# Editing a nanobody against VapC20

The target is the 23S rRNA-specific endonuclease VapC20.

Target sequence: MNTKRLLLDTVFIQALLNRRDQYHFQSRAAFPMVREALEVWVTQAVLTEVGNALSGIDRSAAVQFIEQCYQTVNVRVVSVDRALLMRALRLYGSRQDKTWGLTDCISFAVMQEQGLLEALTADEHFVQAGYRALLLNP

Starting nanobody, numbered sequentially along the chain: QVQLQESGGGLVQPGGSLRLSCAASGFTIRNHALRWYRQAPGEEREFVAFISSSGDSINYADSVKGRFTISRDNGKNTLYLQMNSLKPEDTAVYFCVANLKGLQDSWGQGTQVTVSS

Co-folded model of the target and the binder:
Amino acid sequence: MNTKRLLLDTVFIQALLNRRDQYHFQSRAAFPMVREALEVWVTQAVLTEVGNALSGIDRSAAVQFIEQCYQTVNVRVVSVDRALLMRALRLYGSRQDKTWGLTDCISFAVMQEQGLLEALTADEHFVQAGYRALLLNP
Amino acid sequence: QVQLQESGGGLVQPGGSLRLSCAASGFTIRNHALRWYRQAPGEEREFVAFISSSGDSINYADSVKGRFTISRDNGKNTLYLQMNSLKPEDTAVYFCVANLKGLQDSWGQGTQVTVSS
């Protein structure tokens, strides 16, 4: 199936930019999906995590990737404003039964609002939230 | 060297039609999703239409849906935009766009479409 609209998660981007990551090969192989997609969504929270994670690994690659997200026509960078953060916090706080991070919950709030069903990630939390994790189930 | 070149723009009256072409050179379009964007003076570039590499997935901006048709001819290495029922608000420079490397887009130089009575 052709994936038209997808969300990028930290796990995918870290794996793409760090050749020592266990998912590096899978992320490189999946990257054409980003170019082929009609819409690619990513939050500023995810981009911030990528910047932090690559600080000691490849700071220049993080800068270049983040800047390109703002310049590429099919990529939508979502700002984390107060309304989005509060929606994510309500989900985060209400799921005492889960280990979902706040960044994941911000992504889930965006996916719900935009009707997104698929994410580029190997993070099982996306599956638990009812989404397809494309690095787990292509 | 990679190049995208748009043509077919011009001046047309409201309700008229134009067909835009985007000829690619230095690469084959067969394996690439292709897009049309437009930009009116003083405005940001606006999505118009999308066609996947296989041609099986097509999408339009709401403002052009039902009036514009995107198509590709891999044999001629050319992307098309058929624009019918043109309105003054369709006045813009039209660009074709391909992503050939990473997240970096390659743009044509654009062709002007002017819809005026």
């Amino acid at each position: 199936m052709n994936t038209k609209r997808l969300l990028l998660d930290t796990v995918f981007i870290q794996a793409l930019l760090n050749r020592r990551d266990q998912y590096h090969f899978q992320s490189r192989a999946a990257f054409p999906m980003v170019r082929e997609a009609l819409e690619v969504w990513v939050t500023q929270a995810v981009l911030t995590e990528v910047g932090n994670a690559l600080s000691g690994i490849d700071r220049s690659a993080a800068v270049q990737f983040i800047e390109q997200c703002y310049q590429t026509v099919n990529v939508r960078v979502v700002s984390v404003d107060r309304a989005l953060l509060m929606r994510a916090l309500r989900l985060y706080g209400s799921r005492q039964d889960k280990t979902w991070g706040l960044t994941d919950c911000i992504s889930f709030a965006v996916m719900q609002e935009q009707g997104l069903l698929e994410a580029l990630t190997a993070d099982e939390h996306f599956v638990q939230a009812g989404y397809r994790a494309l690095l787990l189930n292509p | 060297q990679v190049q995208l070149q748009e043509s077919g723009g011009g001046l047309v009256q409201p309700g008229g039609s134009l067909r835009l072409s985007c000829a690619a050179s230095g690469f084959t379009i067969r394996n690439h999703a292709l897009r049309w964007y437009r930009q009116a003076p003083g405005e940001e570039r606006e999505f118009v239409a999308f066609i996947s590499s296989s041609g099986d997935s097509i999408n339009y901006a709401d403002s052009v849906k039902g009036r514009f048709t995107i198509s590709r001819d891999n044999g001629k290495n050319t992307l098309y935009l058929q624009m019918n029922s043109l309105k003054p608000e369709d006045t813009a420079v039209y660009f074709c766009v391909a992503n050939l490397k990473g997240l970096q887009d390659s743009w044509g130089q654009g062709t002007q479409v002017t819809v005026s009575s």

None of these binders has been made or tested; all structures and binding effects are predictions.

## Candidate 1

Would ordering S53G + I58L + V97T give a better predicted binder than the template, the best design so far? No, a far worse one.

In the binder's CDR2, Ser53 hydrogen-bonds to target Glu36, whereas glycine can bond only through its backbone. The edits at 58 and 97 give up faint contacts with target Lys4 and Val73, and framework Phe47 loses target Leu38. The starting design remains the template.

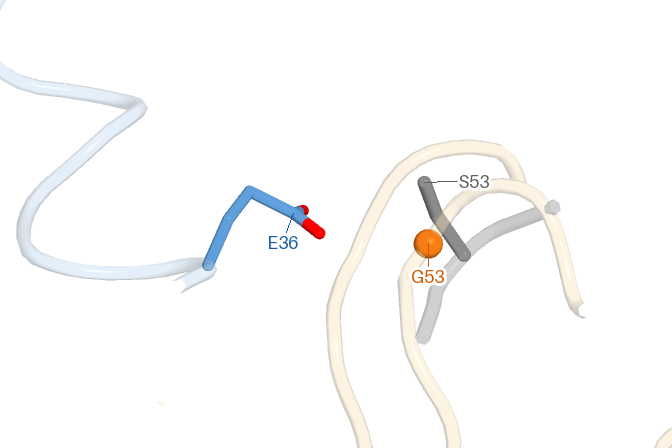
S53G beside target Glu36, with the old side chain gray, the new one orange and target residues blue. Only one of the repeated predictions is pictured each time, with dashes for its possible hydrogen bonds; the text follows the consensus of the predictions, so the two can differ.

## Candidate 2

Which direction does predicted binding move with S57D + N59W + K101S? Upward.

In CDR2, Ser57 only brushes the target, but Asp57 hydrogen-bonds to the backbone and side chain of target Asn2. The broad ring of Trp59 keeps the old asparagine's contact with target Leu38 and adds Lys4. CDR3 position 101 makes no lasting contact either way. The gains plausibly outweigh losing binder Ala33's backbone bond to target Glu36 and Phe50's contact with target Ala37. All three edits enter the template.

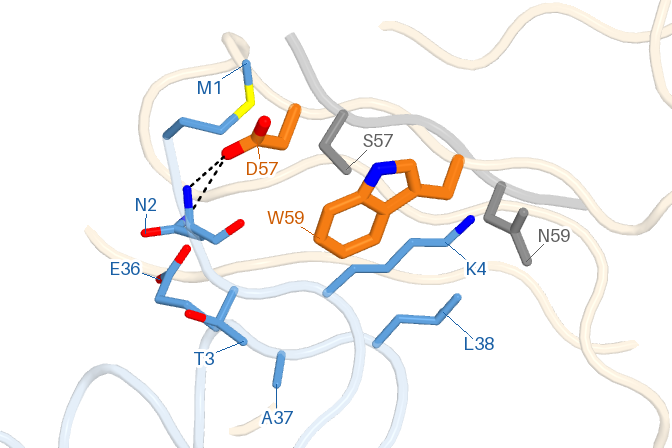
N59W and S57D with target Met1 to Lys4 and Glu36 to Leu38.

## Candidate 3

Can you tell whether D57I + G102L improves or worsens predicted binding? It worsens it greatly.

No reliable bound arrangement emerges. Isoleucine cannot reproduce Asp57's side-chain hydrogen bonding to target Asn2. In CDR3, Gly102 lies lightly against target Phe31 and Arg35, where leucine may crowd the interface or restrict the loop. The template stands.

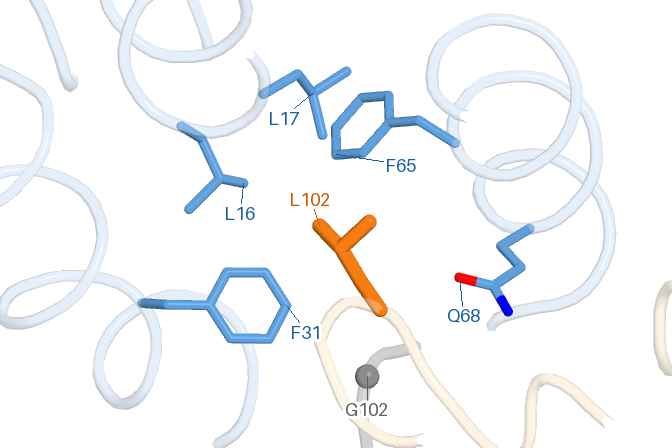
G102L with target Leu16, Leu17, Phe31, Phe65 and Gln68.

## Candidate 4

If F50I + Q104L were made, would you expect a stronger or weaker binder? Stronger.

In CDR3, Gln104 grazes target Thr72, while Leu104 settles against helical Gln68. In CDR2, isoleucine trades Phe50's packing on target Glu36 for light contact with Glu36, Ala37 and Leu38. Binder Asp57 also drops its bond to the Asn2 side chain, so the contacts do not clearly explain the gain. Both edits join the template.

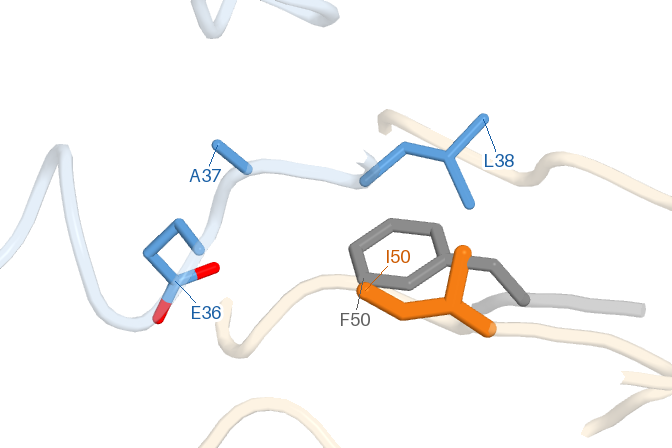
F50I beside target Glu36, Ala37 and Leu38.

## Candidate 5

Briefly: N31L + S53K and predicted binding? Severely impaired.

Binder Ser53 holds target Glu36 through both backbone and side chain. Lysine replaces those hydrogen bonds with packing and a salt bridge, while CDR1 Leu31 loses the asparagine's slight touch on Glu36. Pairing opposite charges looks attractive, but a long, flexible lysine may be a poor substitute for short hydrogen bonds. Neither edit is kept.

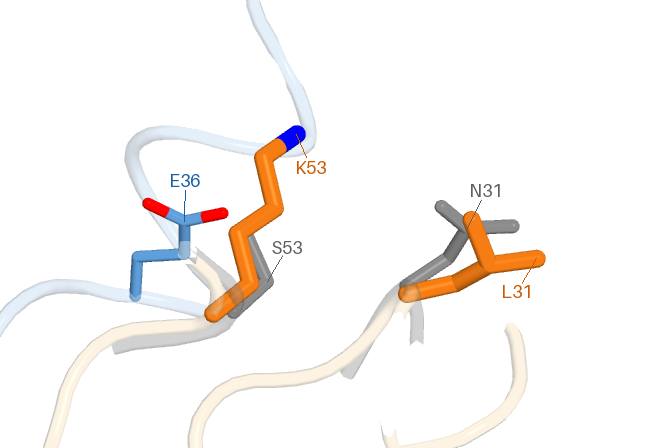
S53K and N31L around target Glu36.

## Candidate 6

Is N31H + S52Q + S53L worth ordering for better predicted binding? No, it comes out far worse.

The candidate finds no dependable placement. Binder Asn31, Ser52 and Ser53 all border target Glu36, and all three grow. Leucine also removes the hydroxyl at 53, so crowding and lost hydrogen bonding are both plausible causes. The template is unchanged.

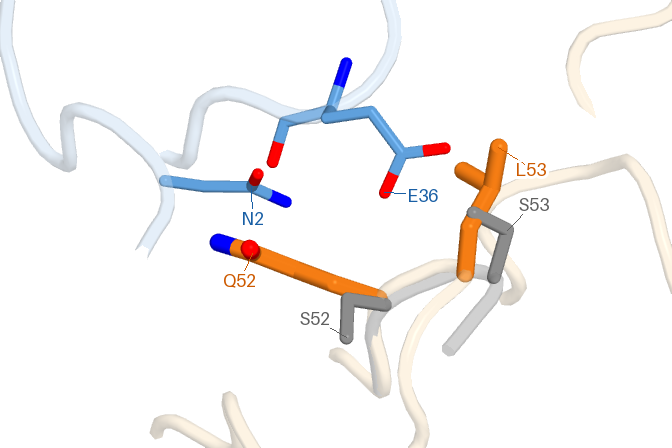
S52Q and S53L laid onto the template's pose, near target Asn2 and Glu36.

## Candidate 7

Which way does S52N + L103V move predicted binding? Sharply downward.

In CDR3, Leu103 nestles among target Phe31, Phe65, Gln68, Cys69 and Thr72, and its backbone bonds to Thr72. The shorter valine may fail to fill this largely hydrophobic pocket, while asparagine adds bulk at 52, near target Asn2 and Glu36. The complex cannot be modelled with confidence, and both edits are dropped.

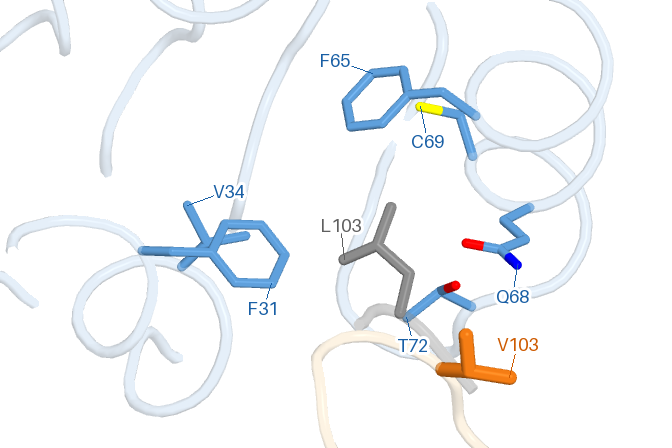
L103V laid onto the template's pose, among target Phe31, Val34, Phe65, Gln68, Cys69 and Thr72.

## Candidate 8

Does N99S + D105Q improve or worsen modelled binding? It improves it.

Both edits lie in CDR3. Ser99 keeps the asparagine's packing on target Arg35 and adds a hydrogen bond to its backbone. Gln105, longer than aspartate, gives up packing on target Val73 but retains the bond to its backbone and the contact with Thr72, and gains a bond to Asn74. Elsewhere, binder Asp57 regains the Asn2 side chain and Leu104 eases off Gln68. The added hydrogen bonds probably explain the gain, and this becomes the template.

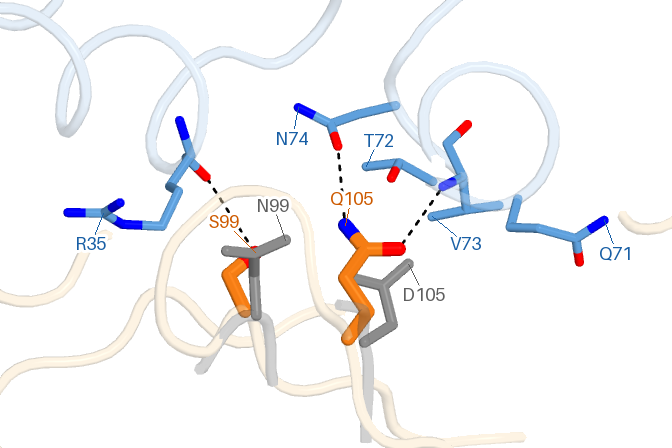
D105Q and N99S with target Arg35 and Gln71 to Asn74.

## Candidate 9

With S53G + S99E, would you call the predicted binder stronger or weaker? Much weaker.

Gly53 keeps only a backbone bond to target Glu36. Glu99 rests against target Arg35 but loses the serine's hydrogen bond and forms no salt bridge. Binder Asp57 loses the Asn2 backbone and Trp59 loses Leu38. New contacts from binder Ile50 to Glu36 and Leu103 to Gln68 apparently do not compensate, so the template stays.

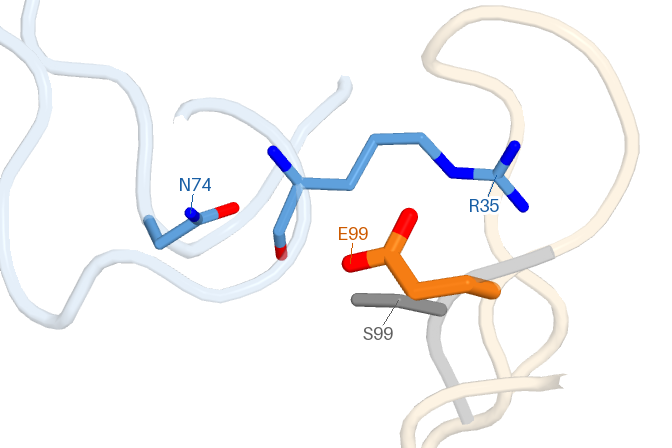
S99E near target Arg35 and Asn74.

## Candidate 10

In brief, what does R35A + L103N + L104N do to predicted binding? It impairs it badly.

The binder's own Arg35, in CDR1, bonds to the backbone of target Arg35 and Ala37 and leans on Asn74, all beyond an alanine side chain's reach. Asn103 offers a polar amide to a mostly nonpolar pocket, while the edit at 104 alters only a marginal contact with target Gln68. No convincing complex forms, and the edits are discarded.

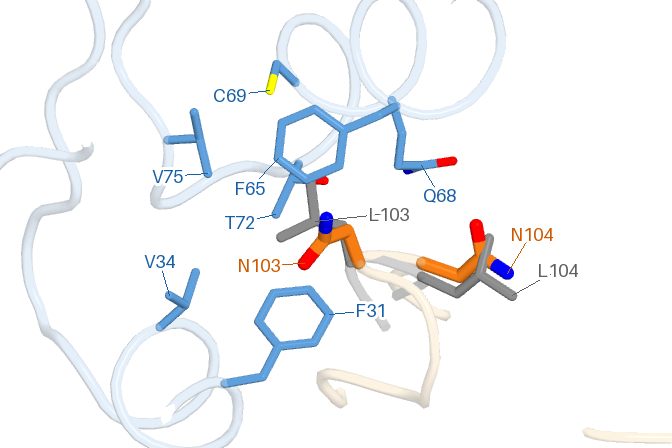
L103N and L104N laid onto the template's pose, with target residues including Phe31, Phe65, Gln68 and Thr72.

## Candidate 11

Would ordering S53R + S99R + L103G get you a better predicted binder? No, a much poorer one.

Two small binder serines, bonded to target Glu36 and Arg35, become bulky arginines, and the one at 99 would face a like charge. Glycine also vacates the Leu103 pocket. Any of these could explain why no trustworthy pose appears. The template holds.

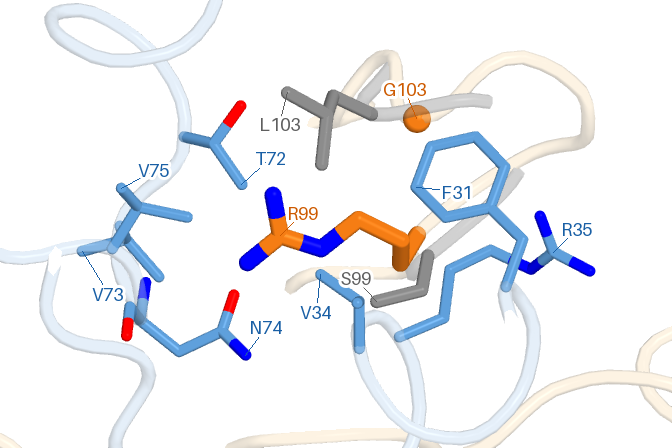
L103G and S99R laid onto the template's pose, with target Phe31, Val34, Arg35 and Thr72 to Val75.

## Candidate 12

Where does predicted binding go with S52G + S99A? Far downward.

Without a hydroxyl, binder Ala99 loses the bond to target Arg35 and only skims that residue. Gly52 still brushes target Glu36 but no longer Asn2. Binder Asp57 and Trp59 lose the Asn2 backbone and Leu38 respectively, suggesting that small trims can loosen neighboring contacts. Neither edit is carried forward.

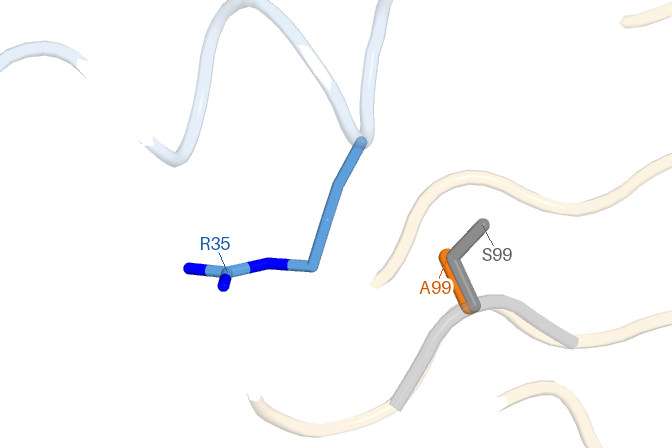
S99A beside target Arg35.

## Candidate 13

Can you say whether A33G + R35I + S53T helps or harms predicted binding? It harms it greatly.

In CDR1, glycine removes the Ala33 methyl that rests on target Glu36, and isoleucine cannot supply binder Arg35's hydrogen bonds. Thr53 keeps a hydroxyl but adds a branch beside Glu36. With no credible bound structure, these effects cannot be separated. The template is retained.

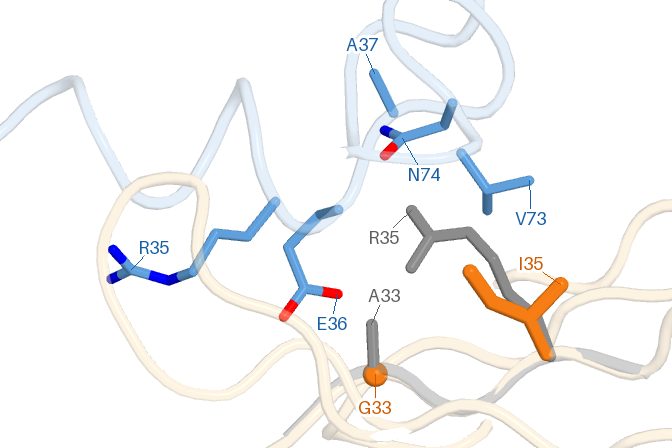
R35I and A33G laid onto the template's pose, with target Arg35 to Ala37, Val73 and Asn74.

## Candidate 14

If S53N + L104V were made, would the modelled binder be stronger or weaker? Far weaker.

Binder Asn53, though polar, loses both of the serine's bonds to target Glu36 and merely grazes it. Asp57 also lets go of the target Asn2 backbone. Val104 brushes target Gln68 just as leucine does, so position 53 is the likelier cause. The template stays.

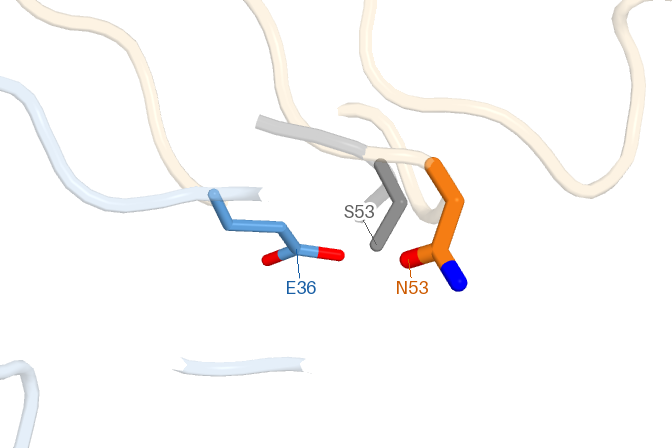
S53N beside target Glu36.

## Candidate 15

Briefly: R35Y + S52G + S101E and expected binding? Heavily impaired.

Tyrosine's rigid ring is unlikely to reproduce binder Arg35's bonds to the target backbone. Gly52 removes a side chain near target Asn2 and Glu36. Glu101 offers a negative charge where serine brushes target Arg35, yet the binder's placement remains unresolved. All three edits are set aside.

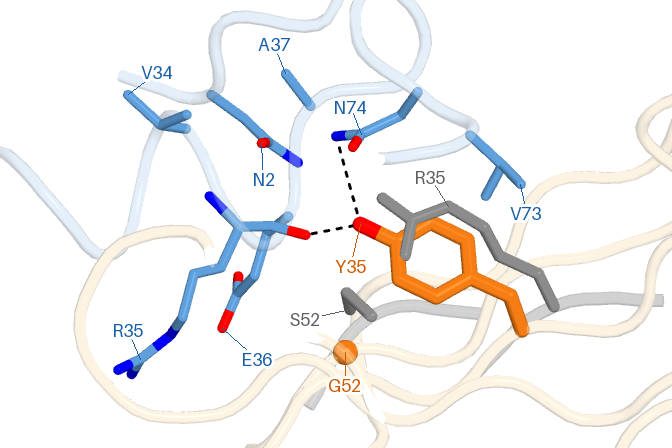
R35Y and S52G with target Asn2, Val34 to Ala37, Val73 and Asn74.

## Candidate 16

Would L100W + L103V be a better binder to order, going by prediction? No, a far worse one.

In CDR3, Leu100 makes a backbone bond to target Arg35. Trp100 instead packs on target Phe31, Val34, Arg35, Phe65, Gln68, Thr72 and Val75, taking over much of Leu103's pocket, while Val103 has no stable contact. The binder shifts: Asp57 loses the Asn2 backbone, Trp59 loses Leu38 and Ser99 stops packing on Arg35. Filling the pocket from another position seems to cost the wider fit, and the template is kept.

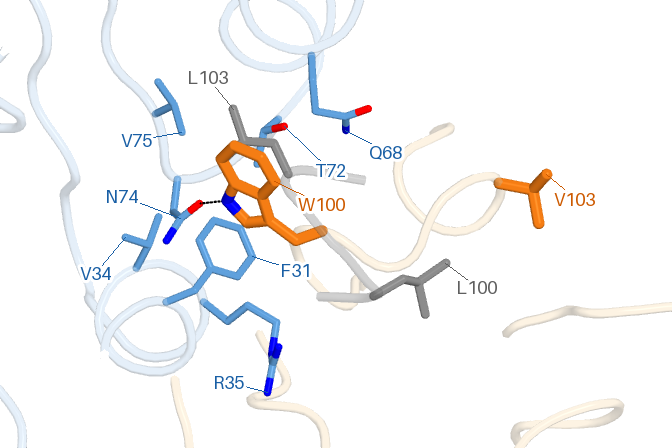
L100W and L103V, with the old binder laid onto the new pose, among target residues including Phe31, Arg35, Gln68 and Thr72.

## Candidate 17

In which direction does S52R + L103G take predicted binding? Steeply downward.

Binder Arg52 could in principle pair with target Glu36, but it needs much more room than serine. Gly103 leaves no side chain to pack on target Phe31 and Phe65. The prediction settles on no reliable complex, and neither edit survives.

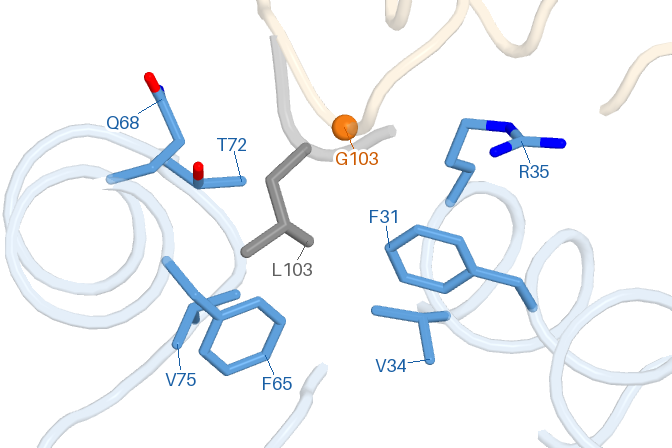
L103G laid onto the template's pose, with target residues including Phe31, Phe65, Gln68 and Thr72.

## Candidate 18

Can you tell whether S99G + L100I improves or worsens predicted binding? It worsens it.

Both CDR3 positions lose their hold on target Arg35. Glycine lacks Ser99's hydroxyl, and isoleucine, branched close to the main chain, may disturb the backbone bond that Leu100 makes. The template is unchanged.

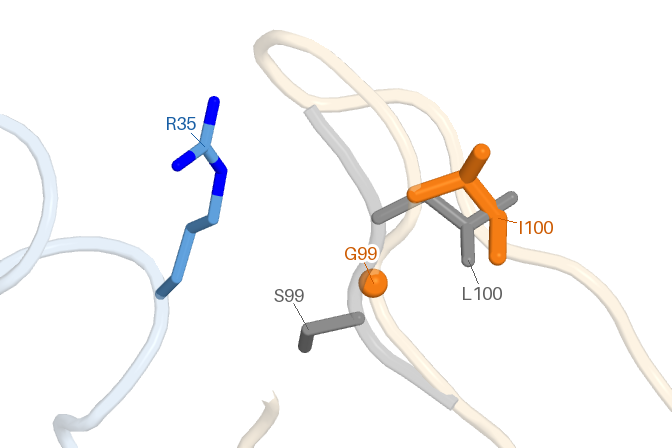
S99G and L100I beside target Arg35.

## What VapC20 wants from a binder

Candidate 8 is the best design, carrying F50I + S57D + N59W + N99S + K101S + Q104L + D105Q. Its interface is confidently modelled, and its predicted binding is far better than the starting design's.

Final sequence: QVQLQESGGGLVQPGGSLRLSCAASGFTIRNHALRWYRQAPGEEREFVAIISSSGDDIWYADSVKGRFTISRDNGKNTLYLQMNSLKPEDTAVYFCVASLSGLLQSWGQGTQVTVSS

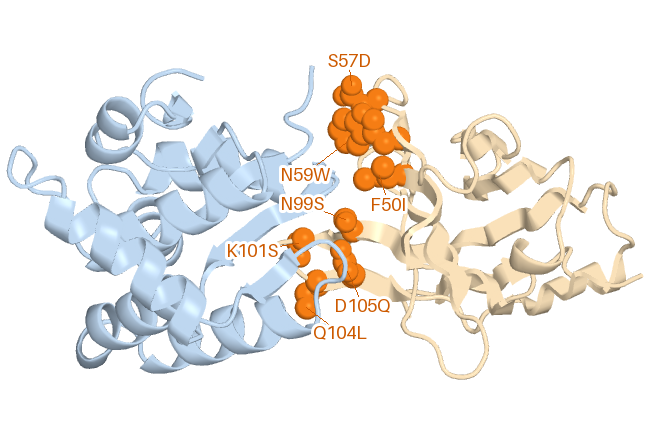
The final complex, with the target pale blue, the binder pale orange and side chains that differ from the start as orange spheres.

Because the edits come in groups, each position's role is an inference. The predictions favor a leucine-sized hydrophobic side chain at binder position 103, filling the pocket around target Phe31 and Phe65. Around target Arg35 to Ala37, they favor precise hydrogen bonding: binder Ser53 to Glu36, Arg35 and Ser99 to the target backbone, and the backbones of Leu100 and Gly102 to target Arg35.

Toward the target's N-terminus, they favor a short hydrogen-bond acceptor, Asp57, against Asn2, and a broad aromatic, Trp59, across Lys4, Ala37 and Leu38. Along target Thr72 to Asn74, they favor the long polar Gln105. Binder Ala33 adds packing on target Glu36, framework Phe47 covers Leu38, and framework Tyr37 and Trp107 cover Val73.

The predictions disfavor replacing binder Arg35, Ser52, Ser53 or Ser99, making position 103 smaller or polar, and adding bulk at 100 or 102. Charges placed opposite target Glu36 or Arg35 bring no predicted gain in any combination tried, so the compact hydrogen bonds there appear worth keeping.